Designing a minibinder against a CBS domain-containing protein from Saprospirales

Target sequence: MMNEKISTIMTTEVITVGPEDNLDHAKQLLEEHEVEHLPVVDDGKLVGILSYYDLWEVNKEFKEYSKVKVKEIMTRKVVHLEPNDKIGTATEVLLHNLFQAIPITDSDRNLVGIVTNLDILWYAYKKEYPKHYENFKYFK

Starting binder, 84 residues: DVAEILLEVFPLIFEIYFEIRRQIRRGRFRDWKALNEILTLLVLELIEDLSPDDPDVSETRARRLKRSARRLRRRIARVDRRNR

The site combines hydrophobic patches with an acidic edge. In the starting model, the binder's first helix lies along target L118, L121, W122, Y125 and Y129, and its far end approaches target E34 and E36. The following binder loop meets target Y53 and W56, and the second helix crosses target L95 and L98. All structures and binding outcomes here are computational estimates, and none has been measured.

Substitutions are always in the binder. Each mutant is made from, and compared with, the baseline, meaning the best design up to that point.

1. P11E, K33R and V57E together are predicted to strengthen binding. In the first helix, proline barely reaches target F136, whereas glutamate hydrogen-bonds to target Y125 and may also suit the helix better. In the second helix, R33 keeps the lysine's packing on target Y53 and adds a salt bridge to target E57. The binder's own position 57, in the third helix, has no lasting contact either way. The new polar contacts plausibly help, and all three substitutions enter the baseline.

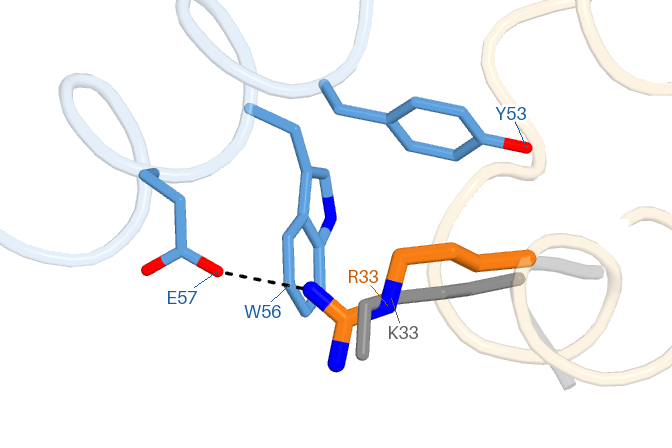
K33R beside target Y53, W56 and E57, with the old side chain gray, the new one orange and target residues blue. Dashes in these pictures mark polar contacts in a single prediction; only those that persist from model to model count as bonds in the text.

2. Adding A3R and R28K is predicted to strengthen binding. Near the start of the first helix, A3 offers only a backbone hydrogen bond to target Y129. Arginine keeps it, packs against that tyrosine and hydrogen-bonds to the backbone of target E128, so its reach is the likelier source of the gain. Loop position 28 goes from no stable contact to grazing target Y52. Although binder R33 loses its salt bridge, both substitutions are carried forward.

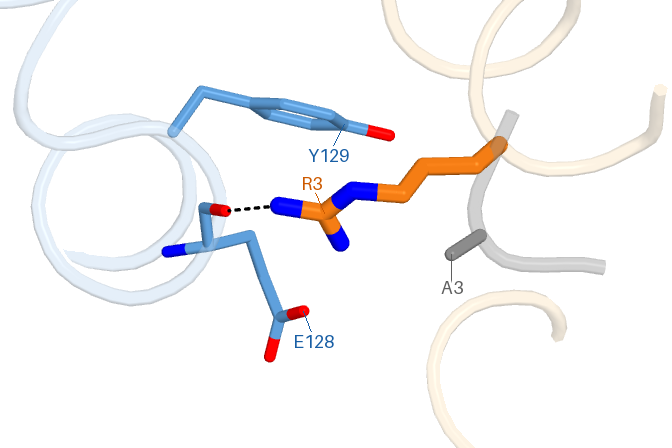
A3R with target E128 and Y129.

3. R25E with I47V is predicted to weaken binding sharply. R25, late in the first helix, packs on target E34 and forms a salt bridge with it. Glutamate loses both interactions and only brushes target Y52, probably because it brings negative charge to an acidic edge. In the second helix, V47 still meets target M2, as isoleucine does. The baseline stands.

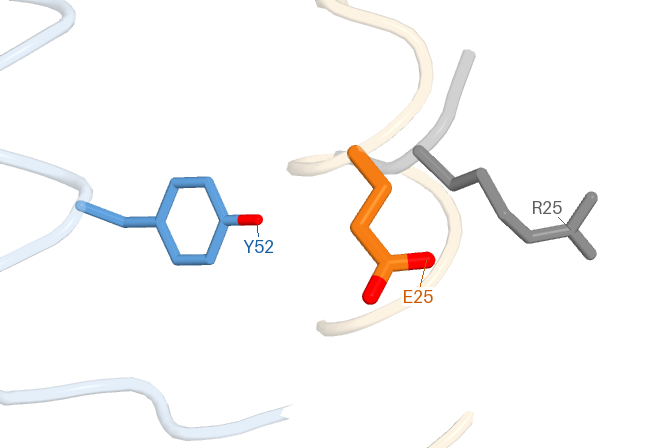
R25E near target Y52, with the old binder superimposed on the new pose.

4. For L7M, F10M and T40S, the prediction is much weaker binding. Methionine at 7 gives up target Y125 and the backbone hydrogen bond to target Y129, while methionine at 10 loses target A124. In the second helix, T40 packs on target L95 and L98 and hydrogen-bonds to target Q100 and N117. Serine, lacking the methyl group, keeps only Q100. The binder shifts, perhaps because several supports loosen at once, and the mutant is dropped.

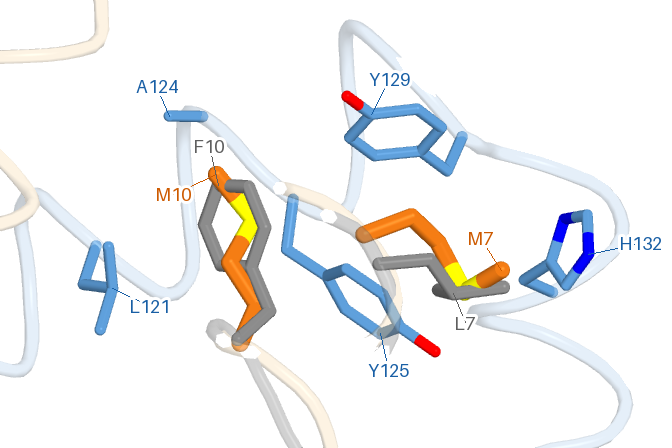
F10M and L7M among target L121, A124, Y125, Y129 and H132.

5. E11D, I13S and L50I are predicted to weaken binding greatly. Aspartate is shorter than glutamate and loses the hydrogen bond to target Y125. S13 still touches target L121 but offers less nonpolar surface than isoleucine. In the second helix, L50 rests on target E128, whereas I50 just grazes target M1. The pose moves, and no single substitution can be blamed. None is kept.

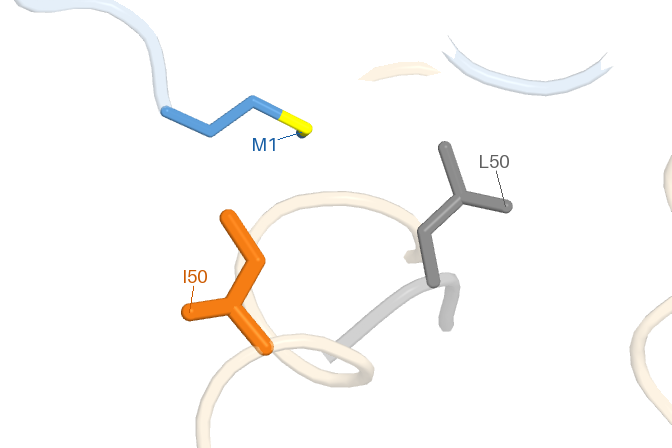
L50I near target M1, with the old binder overlaid on the new pose.

6. The mutant K28N, R33V, N36A is predicted to bind far more weakly. Position 28 loses its faint touch on target Y52. V33 still packs on target Y53, and position 36, in the second helix, trades target Q100 for F99. Stripping charge and hydrogen-bonding groups from this partly polar surface may be costly, but the contacts alone do not explain so large a loss. The baseline is unchanged.

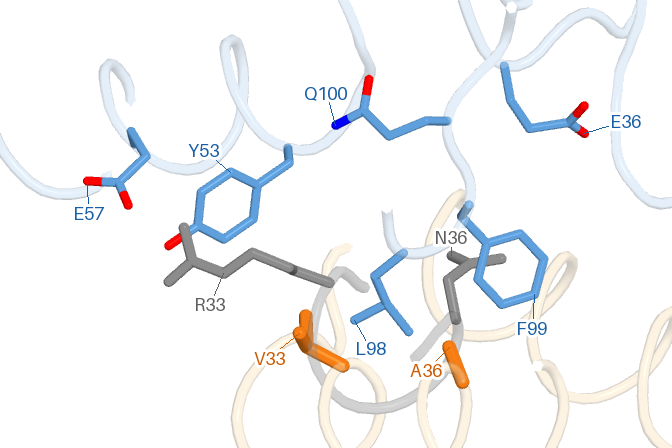
N36A and R33V with target E36, Y53, E57, L98, F99 and Q100.

7. W32L and V43L are predicted to strengthen binding. In the second helix, valine at 43 reaches only target L95, while the longer leucine also packs on target N117 and L121, apparently filling the space better. In the loop, tryptophan lies against target Y52 and Y53, and leucine scarcely meets Y53. Binder R33 gains a salt bridge to target D54, and binder Y17 picks up target N117. Either substitution could contribute, and both join the baseline.

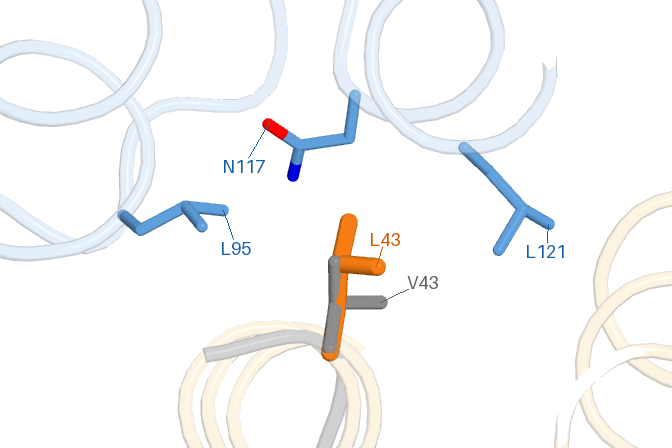
V43L with target L95, N117 and L121.

8. F10Y with E37R is predicted to weaken binding. Tyrosine keeps the phenylalanine's contacts with target L121, A124, Y125 and Y129, though its hydroxyl may be awkward in these largely nonpolar surroundings. In the second helix, E37 packs on target L98, which arginine hardly reaches. Either could account for the decline, and neither is retained.

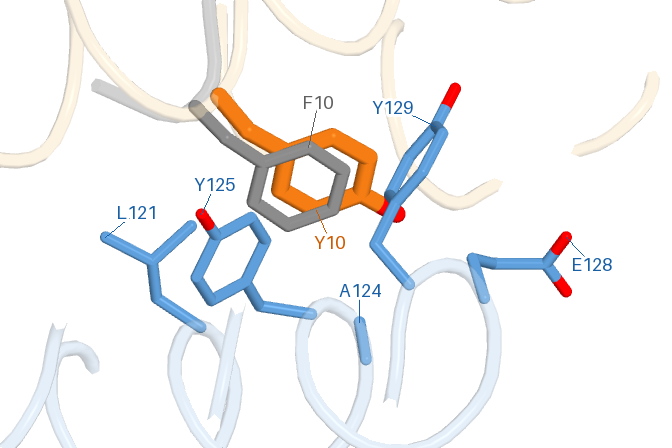
F10Y among target L121, A124, Y125, E128 and Y129.

9. A large loss of binding is predicted for F10I with R30K. Isoleucine holds on to target Y125 and Y129 but loses L121 and A124, and binder L7 loses its backbone hydrogen bond. In the loop, K30 packs on target W56 just as arginine does. Suspicion therefore falls on position 10, where a short, branched side chain seems unable to span the patch. The baseline remains.

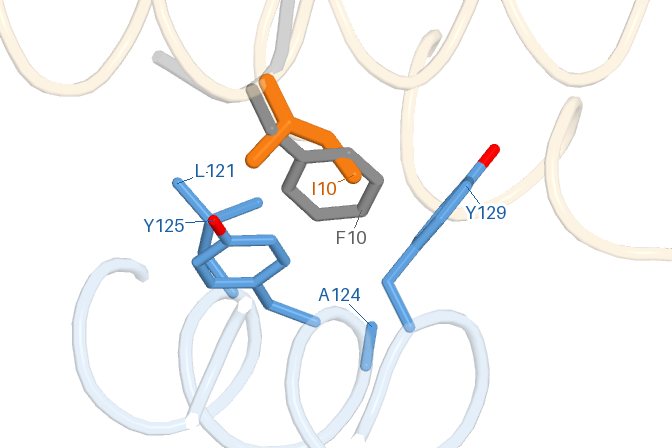
F10I with target L121, A124, Y125 and Y129.

10. R30E and I47W are predicted to weaken binding substantially. Glutamate at 30 all but leaves target W56. Tryptophan at 47 exchanges target M2 for T91, L95, I120, L121 and A124, while binder Y17 loses target N117 and L121. The bulky ring may disturb neighbouring packing, so a residue that touches more need not improve the whole interface. The pair is discarded.

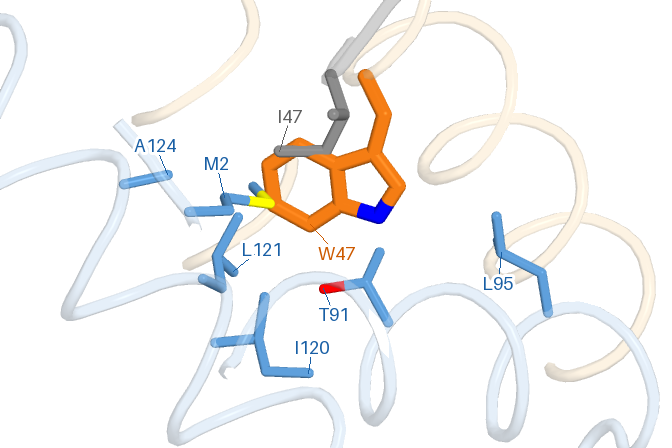
I47W with target M2, T91, L95, I120, L121 and A124.

11. With R3F and F14M, predicted binding falls steeply. F3 packs on target Y129 and H132, but the arginine's hydrogen bonds and its salt bridge to target E128 are gone. F14, midway along the first helix, touches target L118, L121, W122, Y125 and F136, of which methionine keeps only L118 and W122. The binder shifts, plausibly having lost both a polar and an aromatic anchor. The baseline holds.

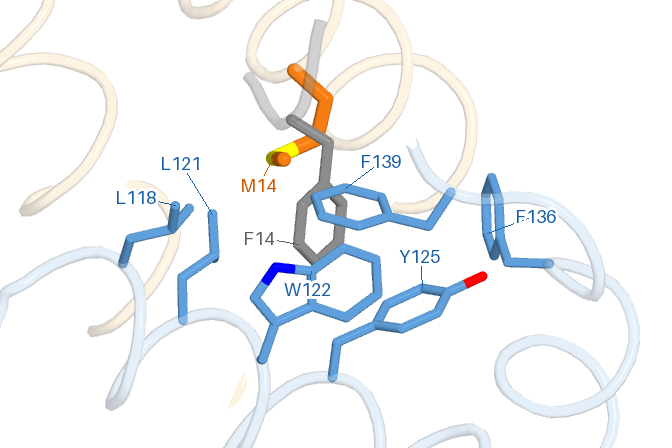
F14M among target L118, L121, W122, Y125, F136 and F139.

12. R25K with R30H leaves predicted binding about the same. Lysine preserves the packing and salt bridge with target E34, which suggests that either positive side chain can serve here. H30 replaces the arginine's packing on target W56 with a backbone hydrogen bond to that residue. With no clear gain, the baseline keeps both arginines.

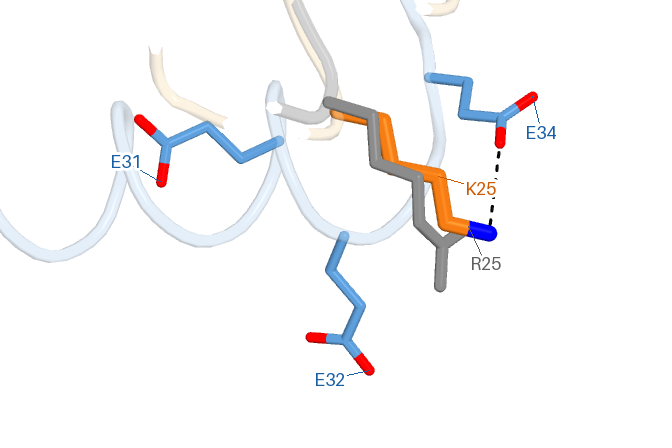
R25K beside target E31, E32 and E34.

13. L7K and F14V are predicted to weaken binding severely. Lysine at 7 keeps its packing on target Y129 but loses target Y125, H132 and the backbone hydrogen bond. Valine at 14 touches only target F136 and Y138. The pose changes, and binder F10 moves toward target W122 and F136, as though filling the vacancy left by the other ring. Neither substitution is adopted.

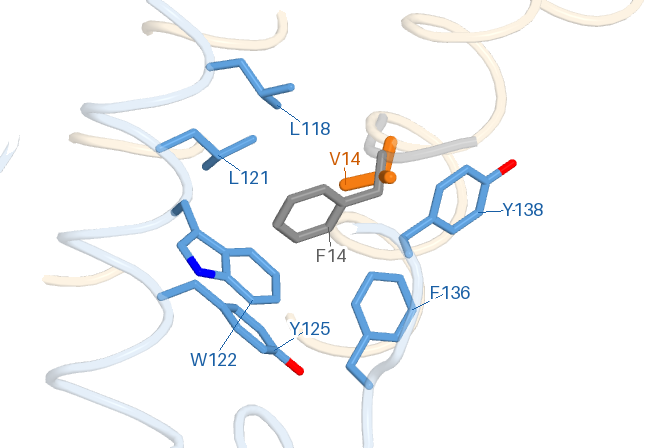
F14V with target L118, L121, W122, Y125, F136 and Y138.

14. E37D with L46Q is predicted to make binding much weaker. D37 still packs on target L98, and position 46, in the second helix, loses only a marginal contact with target L121. Binder R33 also loses its salt bridge to target D54. These changes explain little, although the leucine might support the binder's own fold. The baseline stays.

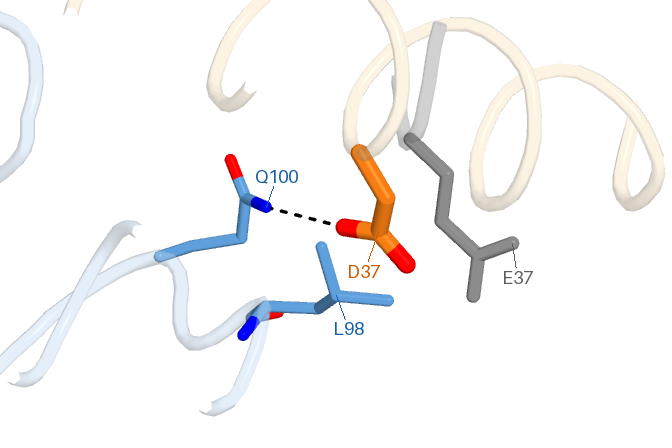
E37D beside target L98 and Q100.

15. F18G and I24F, both in the first helix, are predicted to weaken binding considerably. F18 only skims target W122 and K140, and glycine has no steady contact, but its flexibility could destabilize the helix. I24 packs on target E31, E36 and Y52, whereas the larger phenylalanine sits on Y52 and Y53. The mutant is set aside.

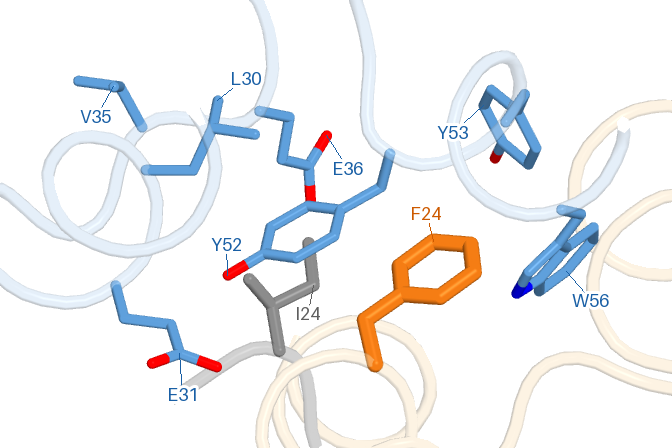
I24F with target L30, E31, V35, E36, Y52, Y53 and W56.

16. Combining R25Y, L43F and L50A is predicted to weaken binding by a wide margin. Tyrosine at 25 hydrogen-bonds to the backbone of target E34 and V35 but cannot form the salt bridge. F43 keeps target L95 and L121 and swaps N117 for I120, while binder Y17 loses target N117 and L121, possibly through crowding. Alanine at 50 no longer reaches target E128. Nothing is carried forward.

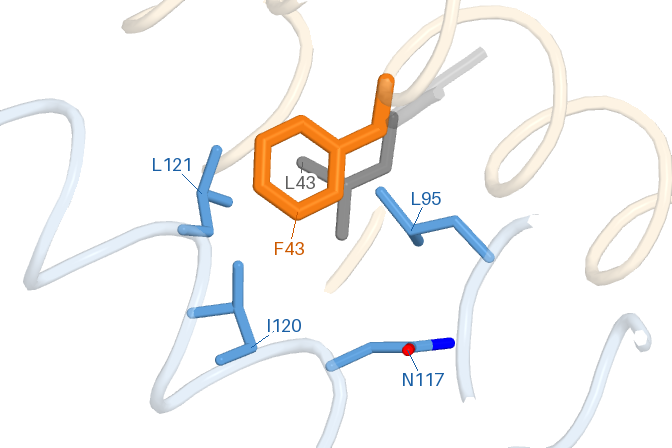
L43F with target L95, N117, I120 and L121.

17. F14W with Y17I is predicted to weaken binding heavily. Tryptophan keeps target W122 and F136 but loses L118, L121 and Y125, suggesting that position 14 needs a particular shape as well as hydrophobic bulk. A helical turn further on, Y17 covers target N117, L118 and L121, while isoleucine reaches only L118. The baseline is retained.

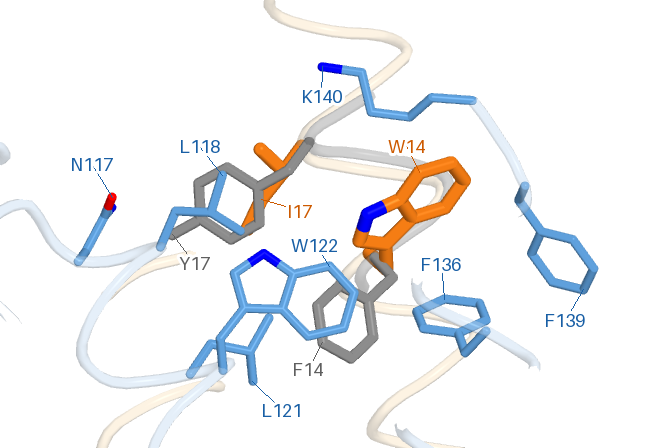
F14W and Y17I with target N117, L118, L121, W122, F136, F139 and K140.

The best design is mutant 7, which carries A3R, P11E, R28K, W32L, K33R, V43L and V57E. Its interface is modelled with confidence, and it is predicted to bind far more strongly than the starting binder.

Final sequence: DVREILLEVFELIFEIYFEIRRQIRRGKFRDLRALNEILTLLLLELIEDLSPDDPDESETRARRLKRSARRLRRRIARVDRRNR

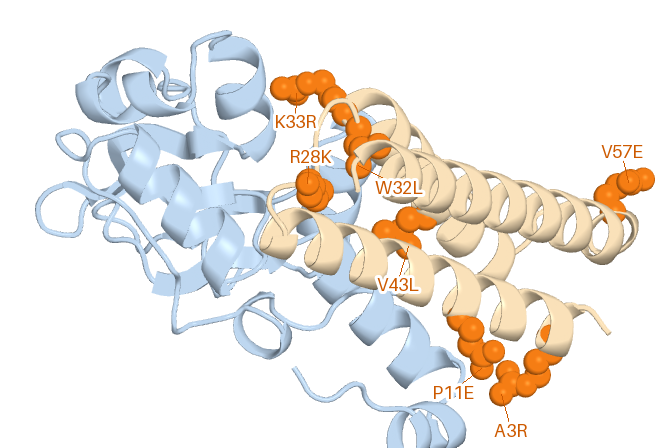
The final complex, with the target pale blue, the binder pale orange and side chains that differ from the start as orange spheres.

What does this target want? Every mutant combines substitutions, so preferences at single positions are inferences. The predictions favor a hydrophobic face of binder L7, F10, I13, F14 and Y17 against the target surface from L118 to Y129, with phenylalanine at both 10 and 14. On the second helix, they favor threonine at 40, which can both pack and hydrogen-bond, and leucine at 43 between target L95 and L121. Binder L41, L44, I47 and L50 extend that packing.

Around this core, the predictions favor positive side chains facing the target's acids: arginine at 3 for target E128, arginine or lysine at 25 for target E34, and arginine at 33 for target D54 and E57. They disfavor negative charge at binder position 25, reshaping the phenylalanines at 10 and 14, and large rings at 24, 43 or 47. They also suggest caution in putting glycine at 18 or a polar residue at 46, even though those positions make little contact with the target.